# Side-chain swaps in an antibody against a cyanobacterial protein domain

The target was a protein from Cyanophyceae containing a light-independent protochlorophyllide reductase subunit B-like C-terminal domain, and the binder was an antibody Fv.

Target sequence: MPTIENKLWKIRQKIMEWSPEAEAKLKEIPFFVRPAARKKIEKFAIDKQETLITVELYLQAKAKFN

Starting design: VH: QVQLVQSGAEVKKPGSSVKVSCKASGGSSSYLNVHWVRQAPGQGLEWMGEIATAFGALDYNQRFKGRVTITADESTSTAYMELSSLRSEDTAVYYCARTFKDPSGIEYEIWGQGTLVTVSS VL: DIVMTQTPLSLSVTPGQPASISCRSSQSLVRSYGDNLLHWYLQKPGQSPQLLIYEASNRASGVPDRFSGSGSGTDFTLKISRVEAEDVGVYYCMQSYGYPATFGQGTKLEIK

Predicted starting complex, target first:
């Protein structure tokens, strides 16, 4: 379990990790759309102070922006 | 099957604006995703920006510093790119492109025919 | 901006022979889950660009299997196993890892 200091450091550096399941969801859209979608989803996660993109977070972002 | 048809060539004076359209015909897609690439005479390819309805994505190449506006009208399957404050260095062919998947999930792209924009005094 | 460097810039090939084009990026293009956001395009004389390879190694729909892509991280290669007359044109690599997306300077392929 990452420490609070490690999570804050990742947020400052904008280091985002994606679960395998979230990566699989992203591959359902065409390849050229994926970088733009990833950027929007990661911004959404940063705004919620998260460093891991789960399927749940992916679906929350999709619902917000679609 | 799918075609992207762009608006015709334009001759513009420095300081004016140009708006290039890109209309999709044939086929259907659940996503409108368009990226714009230009090519100056005898030069390579330069990415200008993209718009995609997935996640409301809209991104620009910062070297254009707000001179580029990309919009889309889903009802007509048409995307637009407007370049303002034109300079002679903006003389180029402007392409639109869209990415699709075939029934097996293998991806491909369709490119418009290109629109020549000439900027001269 | 991520700089994409292609070698060679020009290539003259005897029909039926293989060809190889290299692309190097100024930083890694690989995602944490293995995807390389490097793509290859061909622009035939007088035509719009066309996608050949996406994400380093996936052939786009309709592209002949004599085209293949390989590489990871910063070094990528496009190979044509047997060059045909229809393959002439300028080949570009393009990255979509960073913003803006950027292209290499191009490699002109000719038949000798």
């Amino acid at each position: 379990m990452p420490t609070i200091e490690n999570k804050l450091w990742k947020i400052r550096q904008k280091i985002m990790e994606w679960s395998p399941e979230a990566e699989a969801k992203l591959k359902e859209i065409p390849f050229f759309v994926r970088p733009a979608a990833r950027k929007k989803i990661e911004k959404f996660a940063i705004d919620k102070q998260e460093t891991l993109i789960t399927v749940e977070l992916y679906l929350q972002a999709k619902a917000k922006f679609n | 099957q799918v075609q992207l048809v762009q608006s015709g060539a334009e001759v513009k004076k420095p300081g004016s604006s140009v708006k290039v359209s890109c209309k999709a015909s044939g086929g259907s897609s659940s996503y409108l995703n368009v990226h714009w690439v230009r090519q100056a005479p005898g030069q390579g390819l330069e990415w200008m920006g993209e718009i995609a309805t997935a996640f409301g994505a809209l991104d620009y190449n910062q070297r254009f510093k707000g001179r580029v506006t990309i919009t889309a009208d889903e009802s007509t399957s048409t995307a637009y790119m407007e370049l303002s404050s034109l300079r002679s260095e903006d003389t180029a062919v402007y392409y639109c492109a869209r990415t699709f998947k075939d029934p097996s999930g293998i991806e491909y792209e369709i490119w418009g025919q290109g629109t020549l924009v000439t900027v001269s005094s | 901006d991520i700089v994409m460097t292609q070698t060679p810039l020009s290539l003259s090939v005897t029909p039926g022979q293989p060809a190889s084009i290299s692309c190097r990026s100024s930083q890694s293009l690989v995602r944490s889950y293995g995807d390389n956001l490097l793509h290859w395009y061909l622009q035939k004389p007088g035509q719009s660009p066309q996608l050949l390879i996406y994400e380093a190694s996936n052939r786009a729909s309709g592209v002949p299997d004599r085209f293949s892509g390989s590489g990871s991280g910063t070094d990528f290669t496009l190979k044509i196993s047997r060059v045909e007359a229809e393959d002439v044109g300028v080949y570009y690599c393009m990255q979509s890892y960073g913003y803006p997306a950027t292209f290499g300077q191009g490699t002109k392929l000719e038949i000798k």

The starting design sat over a hydrophobic stretch of the target, Pro30 to Val33, with both chains gathered around Phe31 and Phe32. Nearby, acidic antibody residues formed salt bridges with target Lys27, Arg34 and Lys39. Numbering is sequential along each chain and follows no antibody scheme.

All structures were predicted, and every binding outcome was computed from them rather than measured.

## Step 1: heavy-chain Ala52Val and Glu107Asp

Heavy-chain Ala52 grazed target Val33. Heavy-chain Glu107 lay against target Pro30 and Phe31, hydrogen-bonded to the Phe31 backbone and formed a salt bridge with Arg34. The variant's predicted affinity, set against the start, came out ahead, making it the current lead.

Asp107 kept all those contacts with a shorter side chain, while Val52 also brushed target Ala36. A less flexible acid or better filling may have helped, but neither swap was tested alone.

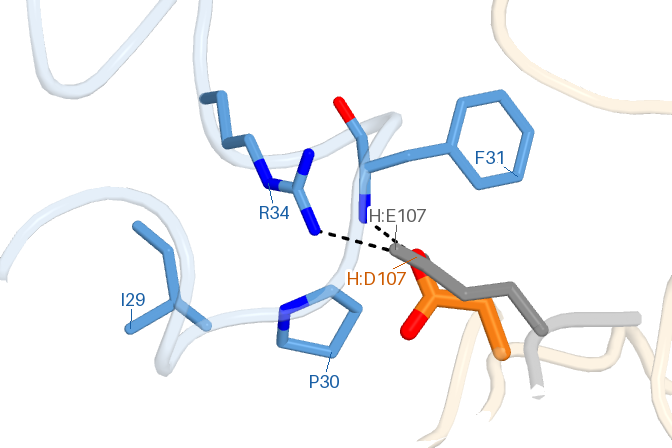
Heavy-chain Glu107Asp, with the old side chain gray, the new one orange, and target Ile29, Pro30, Phe31 and Arg34 blue. Here and below, any dashes link polar atoms that lie close in one sampled model; the text follows the consensus of the predictions, so the two can differ.

## Step 2: heavy-chain Asp59Phe and Thr99Tyr

Heavy-chain Asp59 paired with target Lys39, and heavy-chain Thr99 nestled against target Pro30, Phe31 and Phe32. With these swaps, the binder was expected to bind less tightly than the current lead.

Phe59 rested on target Ala36 and Lys39 without a salt bridge, and Tyr99 retained only target Phe32. The tyrosine may have been too bulky for threonine's niche.

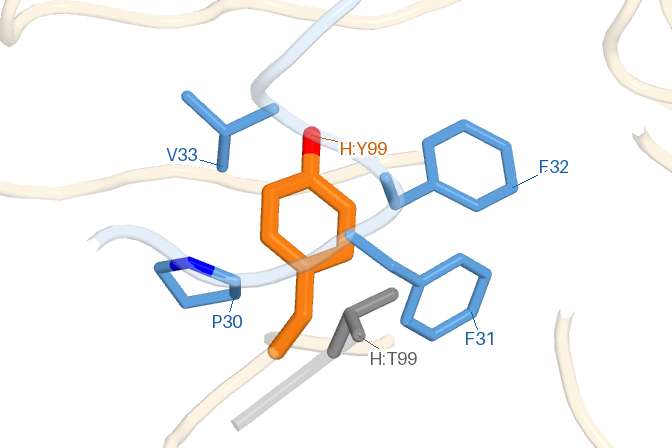
Heavy-chain Thr99Tyr beside target Pro30, Phe31, Phe32 and Val33.

## Step 3: heavy-chain Ala54Val and Asp107Thr

Heavy-chain Ala54 skimmed target Phe65 and Asn66, while heavy-chain Asp107 held target Pro30, Phe31 and Arg34. For this variant, the modelled interface bound far worse.

No reliable placement of the antibody emerged, so new contacts could not be read. Losing the charge that faced target Arg34 is a plausible cause, though Val54 may have contributed.

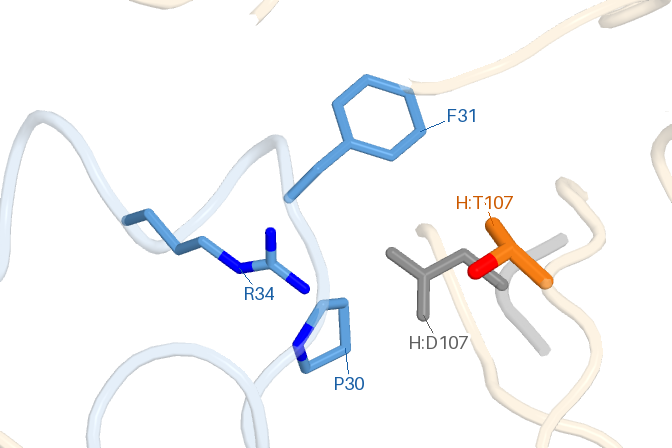
Heavy-chain Asp107Thr with target Pro30, Phe31 and Arg34.

## Step 4: heavy-chain Gly56Arg

Heavy-chain Gly56 offered only a backbone hydrogen bond to target Lys40. The variant's computed affinity came out ahead of the current lead's, and the swap was carried forward.

Arg56 preserved that bond, lay against target Phe65 and hydrogen-bonded to its backbone. A long side chain probably helped by reaching surface that glycine could not cover.

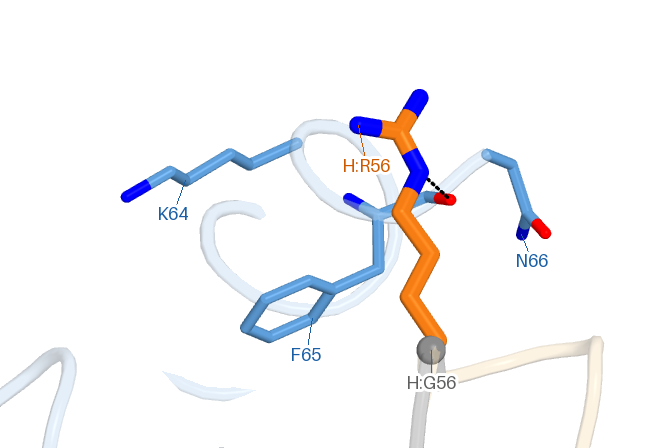
Heavy-chain Gly56Arg near target Lys64, Phe65 and Asn66.

## Step 5: light-chain Tyr33Phe and Ser96Asp

Light-chain Tyr33 hydrogen-bonded to the backbone of target Trp18 and touched Glu23, while light-chain Ser96 met target Phe32. With both swaps, the antibody was expected to bind less tightly.

Phe33 contacted target Pro20 and Glu23 but lacked the hydroxyl for a hydrogen bond. Asp96 touched target Pro35 instead of Phe32. Either the missing bond or a charge beside hydrophobic surface could explain the decline.

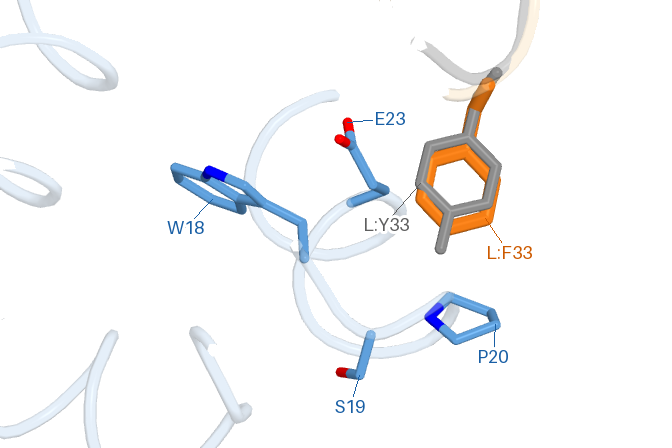
Light-chain Tyr33Phe with target Trp18, Ser19, Pro20 and Glu23.

## Step 6: light-chain Glu55Trp

Light-chain Glu55 formed a salt bridge with target Arg34. For the tryptophan variant, predicted binding was far worse.

The complex could not be modelled with confidence. The swap removed a charge partner and added a large ring, and both may have hurt.

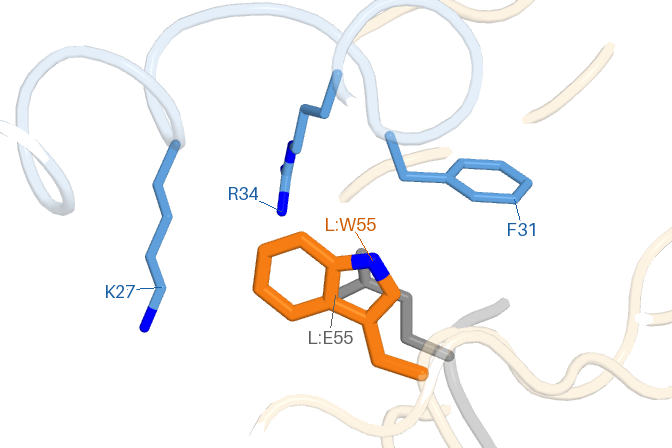
Light-chain Glu55Trp with target Lys27, Phe31 and Arg34.

## Step 7: light-chain Glu55Tyr and Met94Thr

Light-chain Glu55 paired with target Arg34, and light-chain Met94 pressed against target Phe32. Set against the current lead, this variant came out behind in predicted affinity.

Tyr55 leaned on target Phe31 and Arg34, while Thr94 made no consistent contact. Aromatic packing apparently did not repay the combined loss of the salt bridge and methionine's reach.

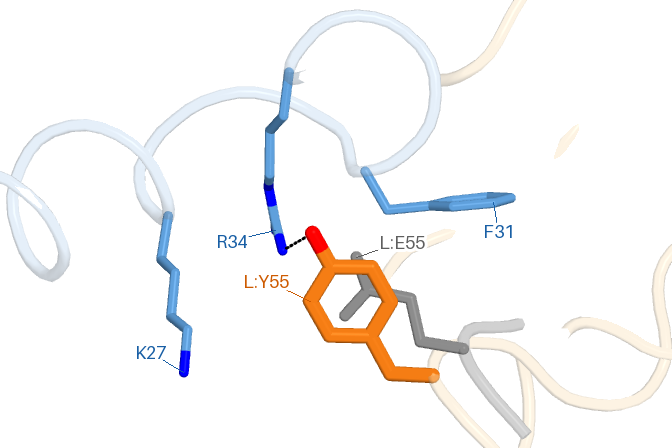
Light-chain Glu55Tyr beside target Lys27, Phe31 and Arg34.

## Step 8: heavy-chain Glu50Tyr and light-chain His39Arg

Heavy-chain Glu50 lightly touched target Phe32 and Ala36, and light-chain His39 bordered target Phe31. With these swaps, the binder was expected to bind far less tightly.

Tyr50 met target Phe32 and Val33, and Arg39 stayed on target Phe31. However, the antibody shifted, and heavy-chain Phe55 lost target Ala37 and Lys40. The larger residues may have crowded the centre of the interface.

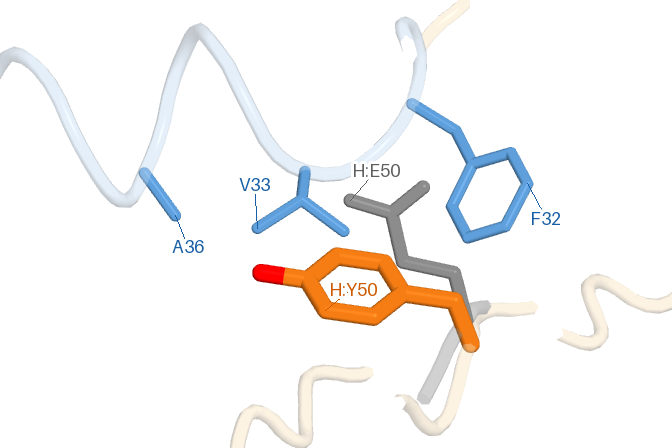
Heavy-chain Glu50Tyr with target Phe32, Val33 and Ala36, the old binder overlaid on the new pose.

## Step 9: heavy-chain Asp107Ala and light-chain Tyr54Ala

Both original residues touched target Phe31, and heavy-chain Asp107 also bonded to its backbone and to target Arg34. For the double-alanine variant, the computed interface bound far worse.

No dependable arrangement was found. Alanine supplies neither a carboxylate nor a ring, so support around target Phe31 probably weakened on both chains.

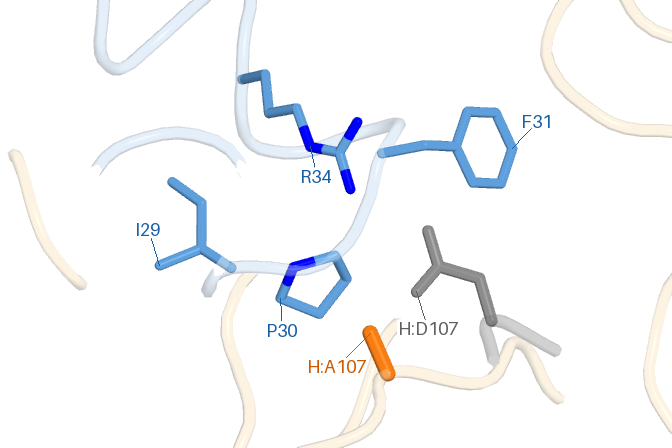
Heavy-chain Asp107Ala overlaid on the earlier design's pose, with target Ile29, Pro30, Phe31 and Arg34.

## Step 10: heavy-chain Thr99Ile and Phe100Thr

Heavy-chain Thr99 contacted target Pro30, Phe31 and Phe32, whereas heavy-chain Phe100 only brushed Pro30. The variant's predicted affinity fell far behind the current lead's.

Both replacements kept those contacts, which leaves the large drop unexplained. Small rearrangements occurred elsewhere, including heavy-chain Glu109 leaving target Phe31.

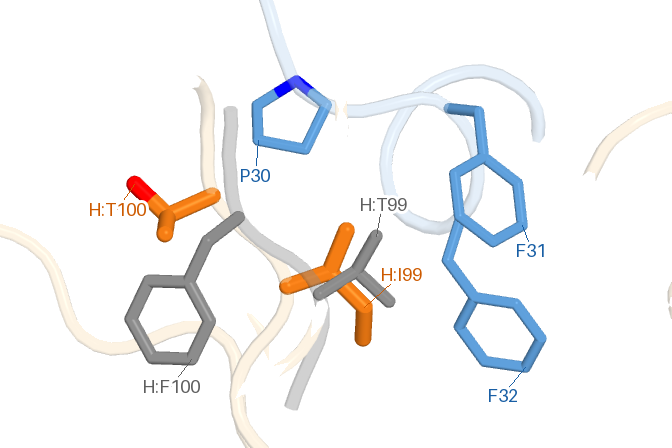
Heavy-chain Thr99Ile and Phe100Thr beside target Pro30, Phe31 and Phe32.

## Step 11: light-chain Tyr33Asn and Ser96Thr

Light-chain Tyr33 bonded to the target's Trp18 backbone and rested on Glu23, and light-chain Ser96 touched target Phe32. With this pair, the antibody was expected to bind more tightly, and both swaps joined the current lead.

Asn33 hydrogen-bonded directly to target Glu23, while Thr96 grazed target Pro35. Light-chain Asp35 also no longer sat near the like-charged Glu23. The new bond and reduced repulsion may have helped, though the swaps cannot be credited separately.

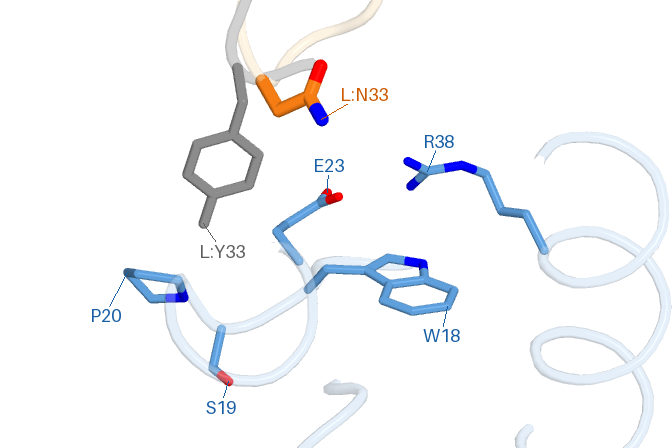
Light-chain Tyr33Asn with target Trp18, Ser19, Pro20, Glu23 and Arg38.

## Step 12: heavy-chain Lys101Glu and light-chain Tyr54Leu

Heavy-chain Lys101 ran along target Glu28 to Pro30 and bonded to the Lys27 backbone, close to the like-charged Arg34. Light-chain Tyr54 flanked target Phe31. For this variant, the modelled interface bound far worse.

Glu101 retained only target Pro30. Leu54 still touched target Phe31, but heavy-chain Glu109 and light-chain His39 no longer did. The lost contacts probably outweighed any relief from charge repulsion.

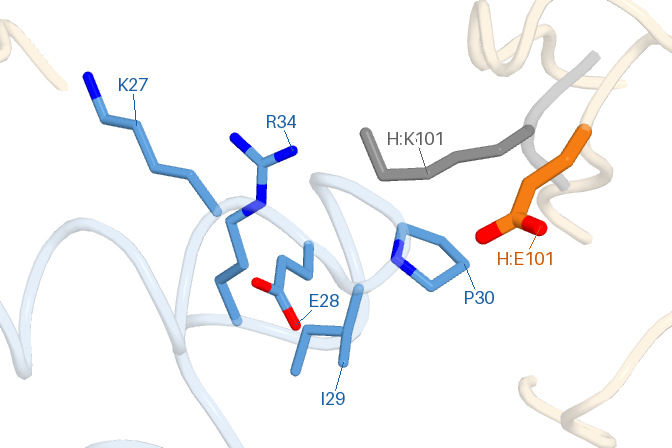
Heavy-chain Lys101Glu with target Lys27, Glu28, Ile29, Pro30 and Arg34.

## Step 13: heavy-chain Tyr31Glu and Arg56Lys

In the current lead, heavy-chain Tyr31 scarcely reached target Pro30, while heavy-chain Arg56 engaged target Lys40 and Phe65. Predicted affinity came out about even, and the lead was unchanged.

Glu31 skimmed target Asn66. Lys56 kept the bond to target Lys40 and the packing against Phe65, but lost the hydrogen bond to the Phe65 backbone, suggesting that this bond was dispensable.

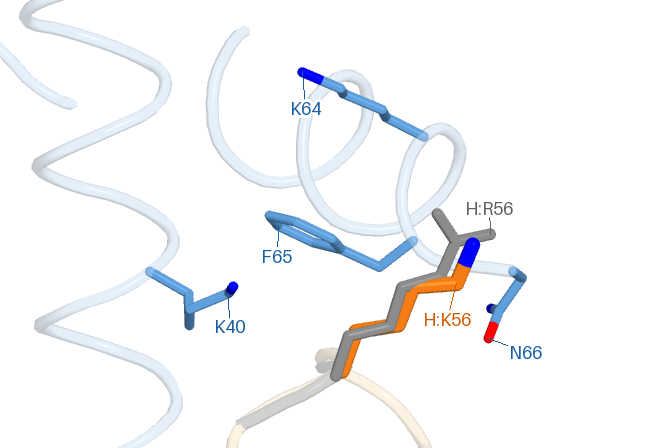
Heavy-chain Arg56Lys near target Lys40, Lys64, Phe65 and Asn66.

## Step 14: heavy-chain Phe55Val and light-chain His39Val

Heavy-chain Phe55 sat among target Ile29, Val33, Ala37, Lys40 and Ile41, and light-chain His39 touched target Phe31. With two valines, the binder was expected to bind less tightly.

Val55 gained target Ala36 and Phe65 but lost Ile29, Val33 and Ile41, while Val39 kept target Phe31. Valine was probably too small to fill the hydrophobic patch as phenylalanine had, although either swap could have mattered.

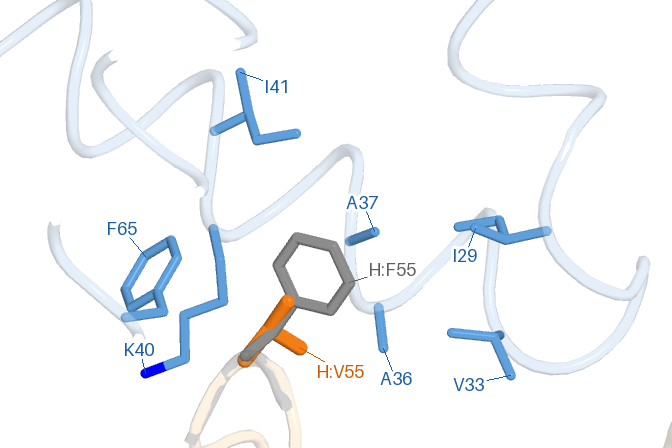
Heavy-chain Phe55Val among target Ile29, Val33, Ala36, Ala37, Lys40, Ile41 and Phe65.

## Step 15: heavy-chain Asn33Tyr and Arg56Glu

Heavy-chain Asn33 touched target Val33, and heavy-chain Arg56 held target Lys40 and Phe65. For this variant, the interface was predicted to bind worse.

Tyr33 added target Pro30, which heavy-chain Thr99 lost. Glu56 kept only its backbone bond to target Lys40. Losing target Phe65 is a likely cost, possibly compounded by crowding around Pro30.

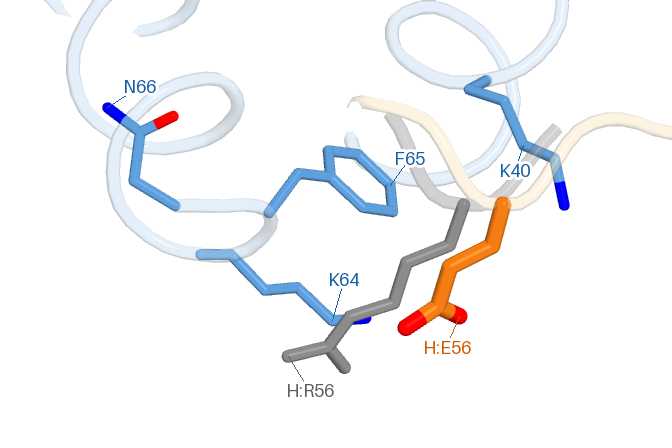
Heavy-chain Arg56Glu near target Lys40, Lys64, Phe65 and Asn66.

## Step 16: heavy-chain Asp59Asn

Heavy-chain Asp59 formed a salt bridge with target Lys39. The variant's computed affinity was roughly level with that of the current lead, which stayed in place.

Asn59 hydrogen-bonded to the same lysine, so a neutral polar partner appeared sufficient here.

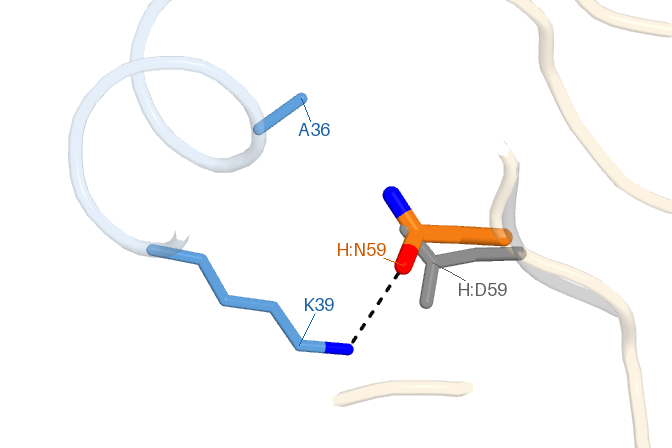
Heavy-chain Asp59Asn beside target Ala36 and Lys39.

## The final design

The best design was the lead from step 11, carrying heavy-chain Ala52Val, Gly56Arg and Glu107Asp with light-chain Tyr33Asn and Ser96Thr. It was predicted to bind far better than the start, with a confidently modelled interface.

Final sequence: VH: QVQLVQSGAEVKKPGSSVKVSCKASGGSSSYLNVHWVRQAPGQGLEWMGEIVTAFRALDYNQRFKGRVTITADESTSTAYMELSSLRSEDTAVYYCARTFKDPSGIDYEIWGQGTLVTVSS VL: DIVMTQTPLSLSVTPGQPASISCRSSQSLVRSNGDNLLHWYLQKPGQSPQLLIYEASNRASGVPDRFSGSGSGTDFTLKISRVEAEDVGVYYCMQTYGYPATFGQGTKLEIK

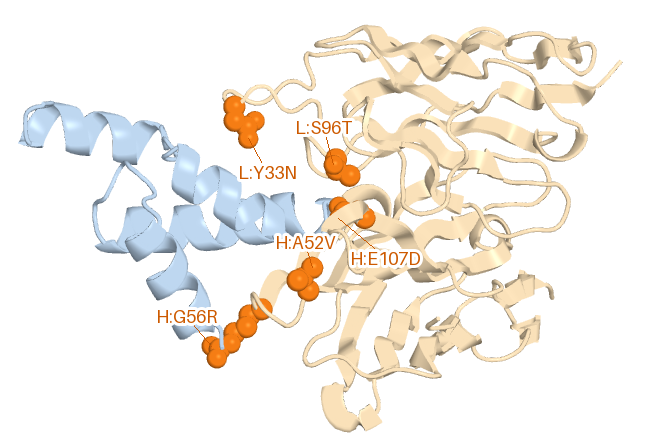
The final complex, with the target pale blue, the binder pale orange and side chains that differ from the start as orange spheres.

## What this target wants from a binder

The predictions favored a close fit around target Pro30, Phe31 and Phe32, supplied by a compact heavy-chain Thr99, a long heavy-chain Lys101 and the rings of light-chain His39 and Tyr54. They also favored two acids facing target Arg34: heavy-chain Asp107 and light-chain Glu55.

Farther out, the preferred designs had an aromatic heavy-chain Phe55 on the hydrophobic patch and a long basic residue at heavy-chain position 56 against target Phe65. Hydrogen-bonding side chains suited light-chain position 33, near target Glu23, and heavy-chain position 59, where aspartate or asparagine served target Lys39.

The predictions argued against adding bulk at the centre, removing either acid from target Arg34, or trimming the aromatic contacts. Most swaps came in pairs, so these preferences are firmer as a pattern than at any single position.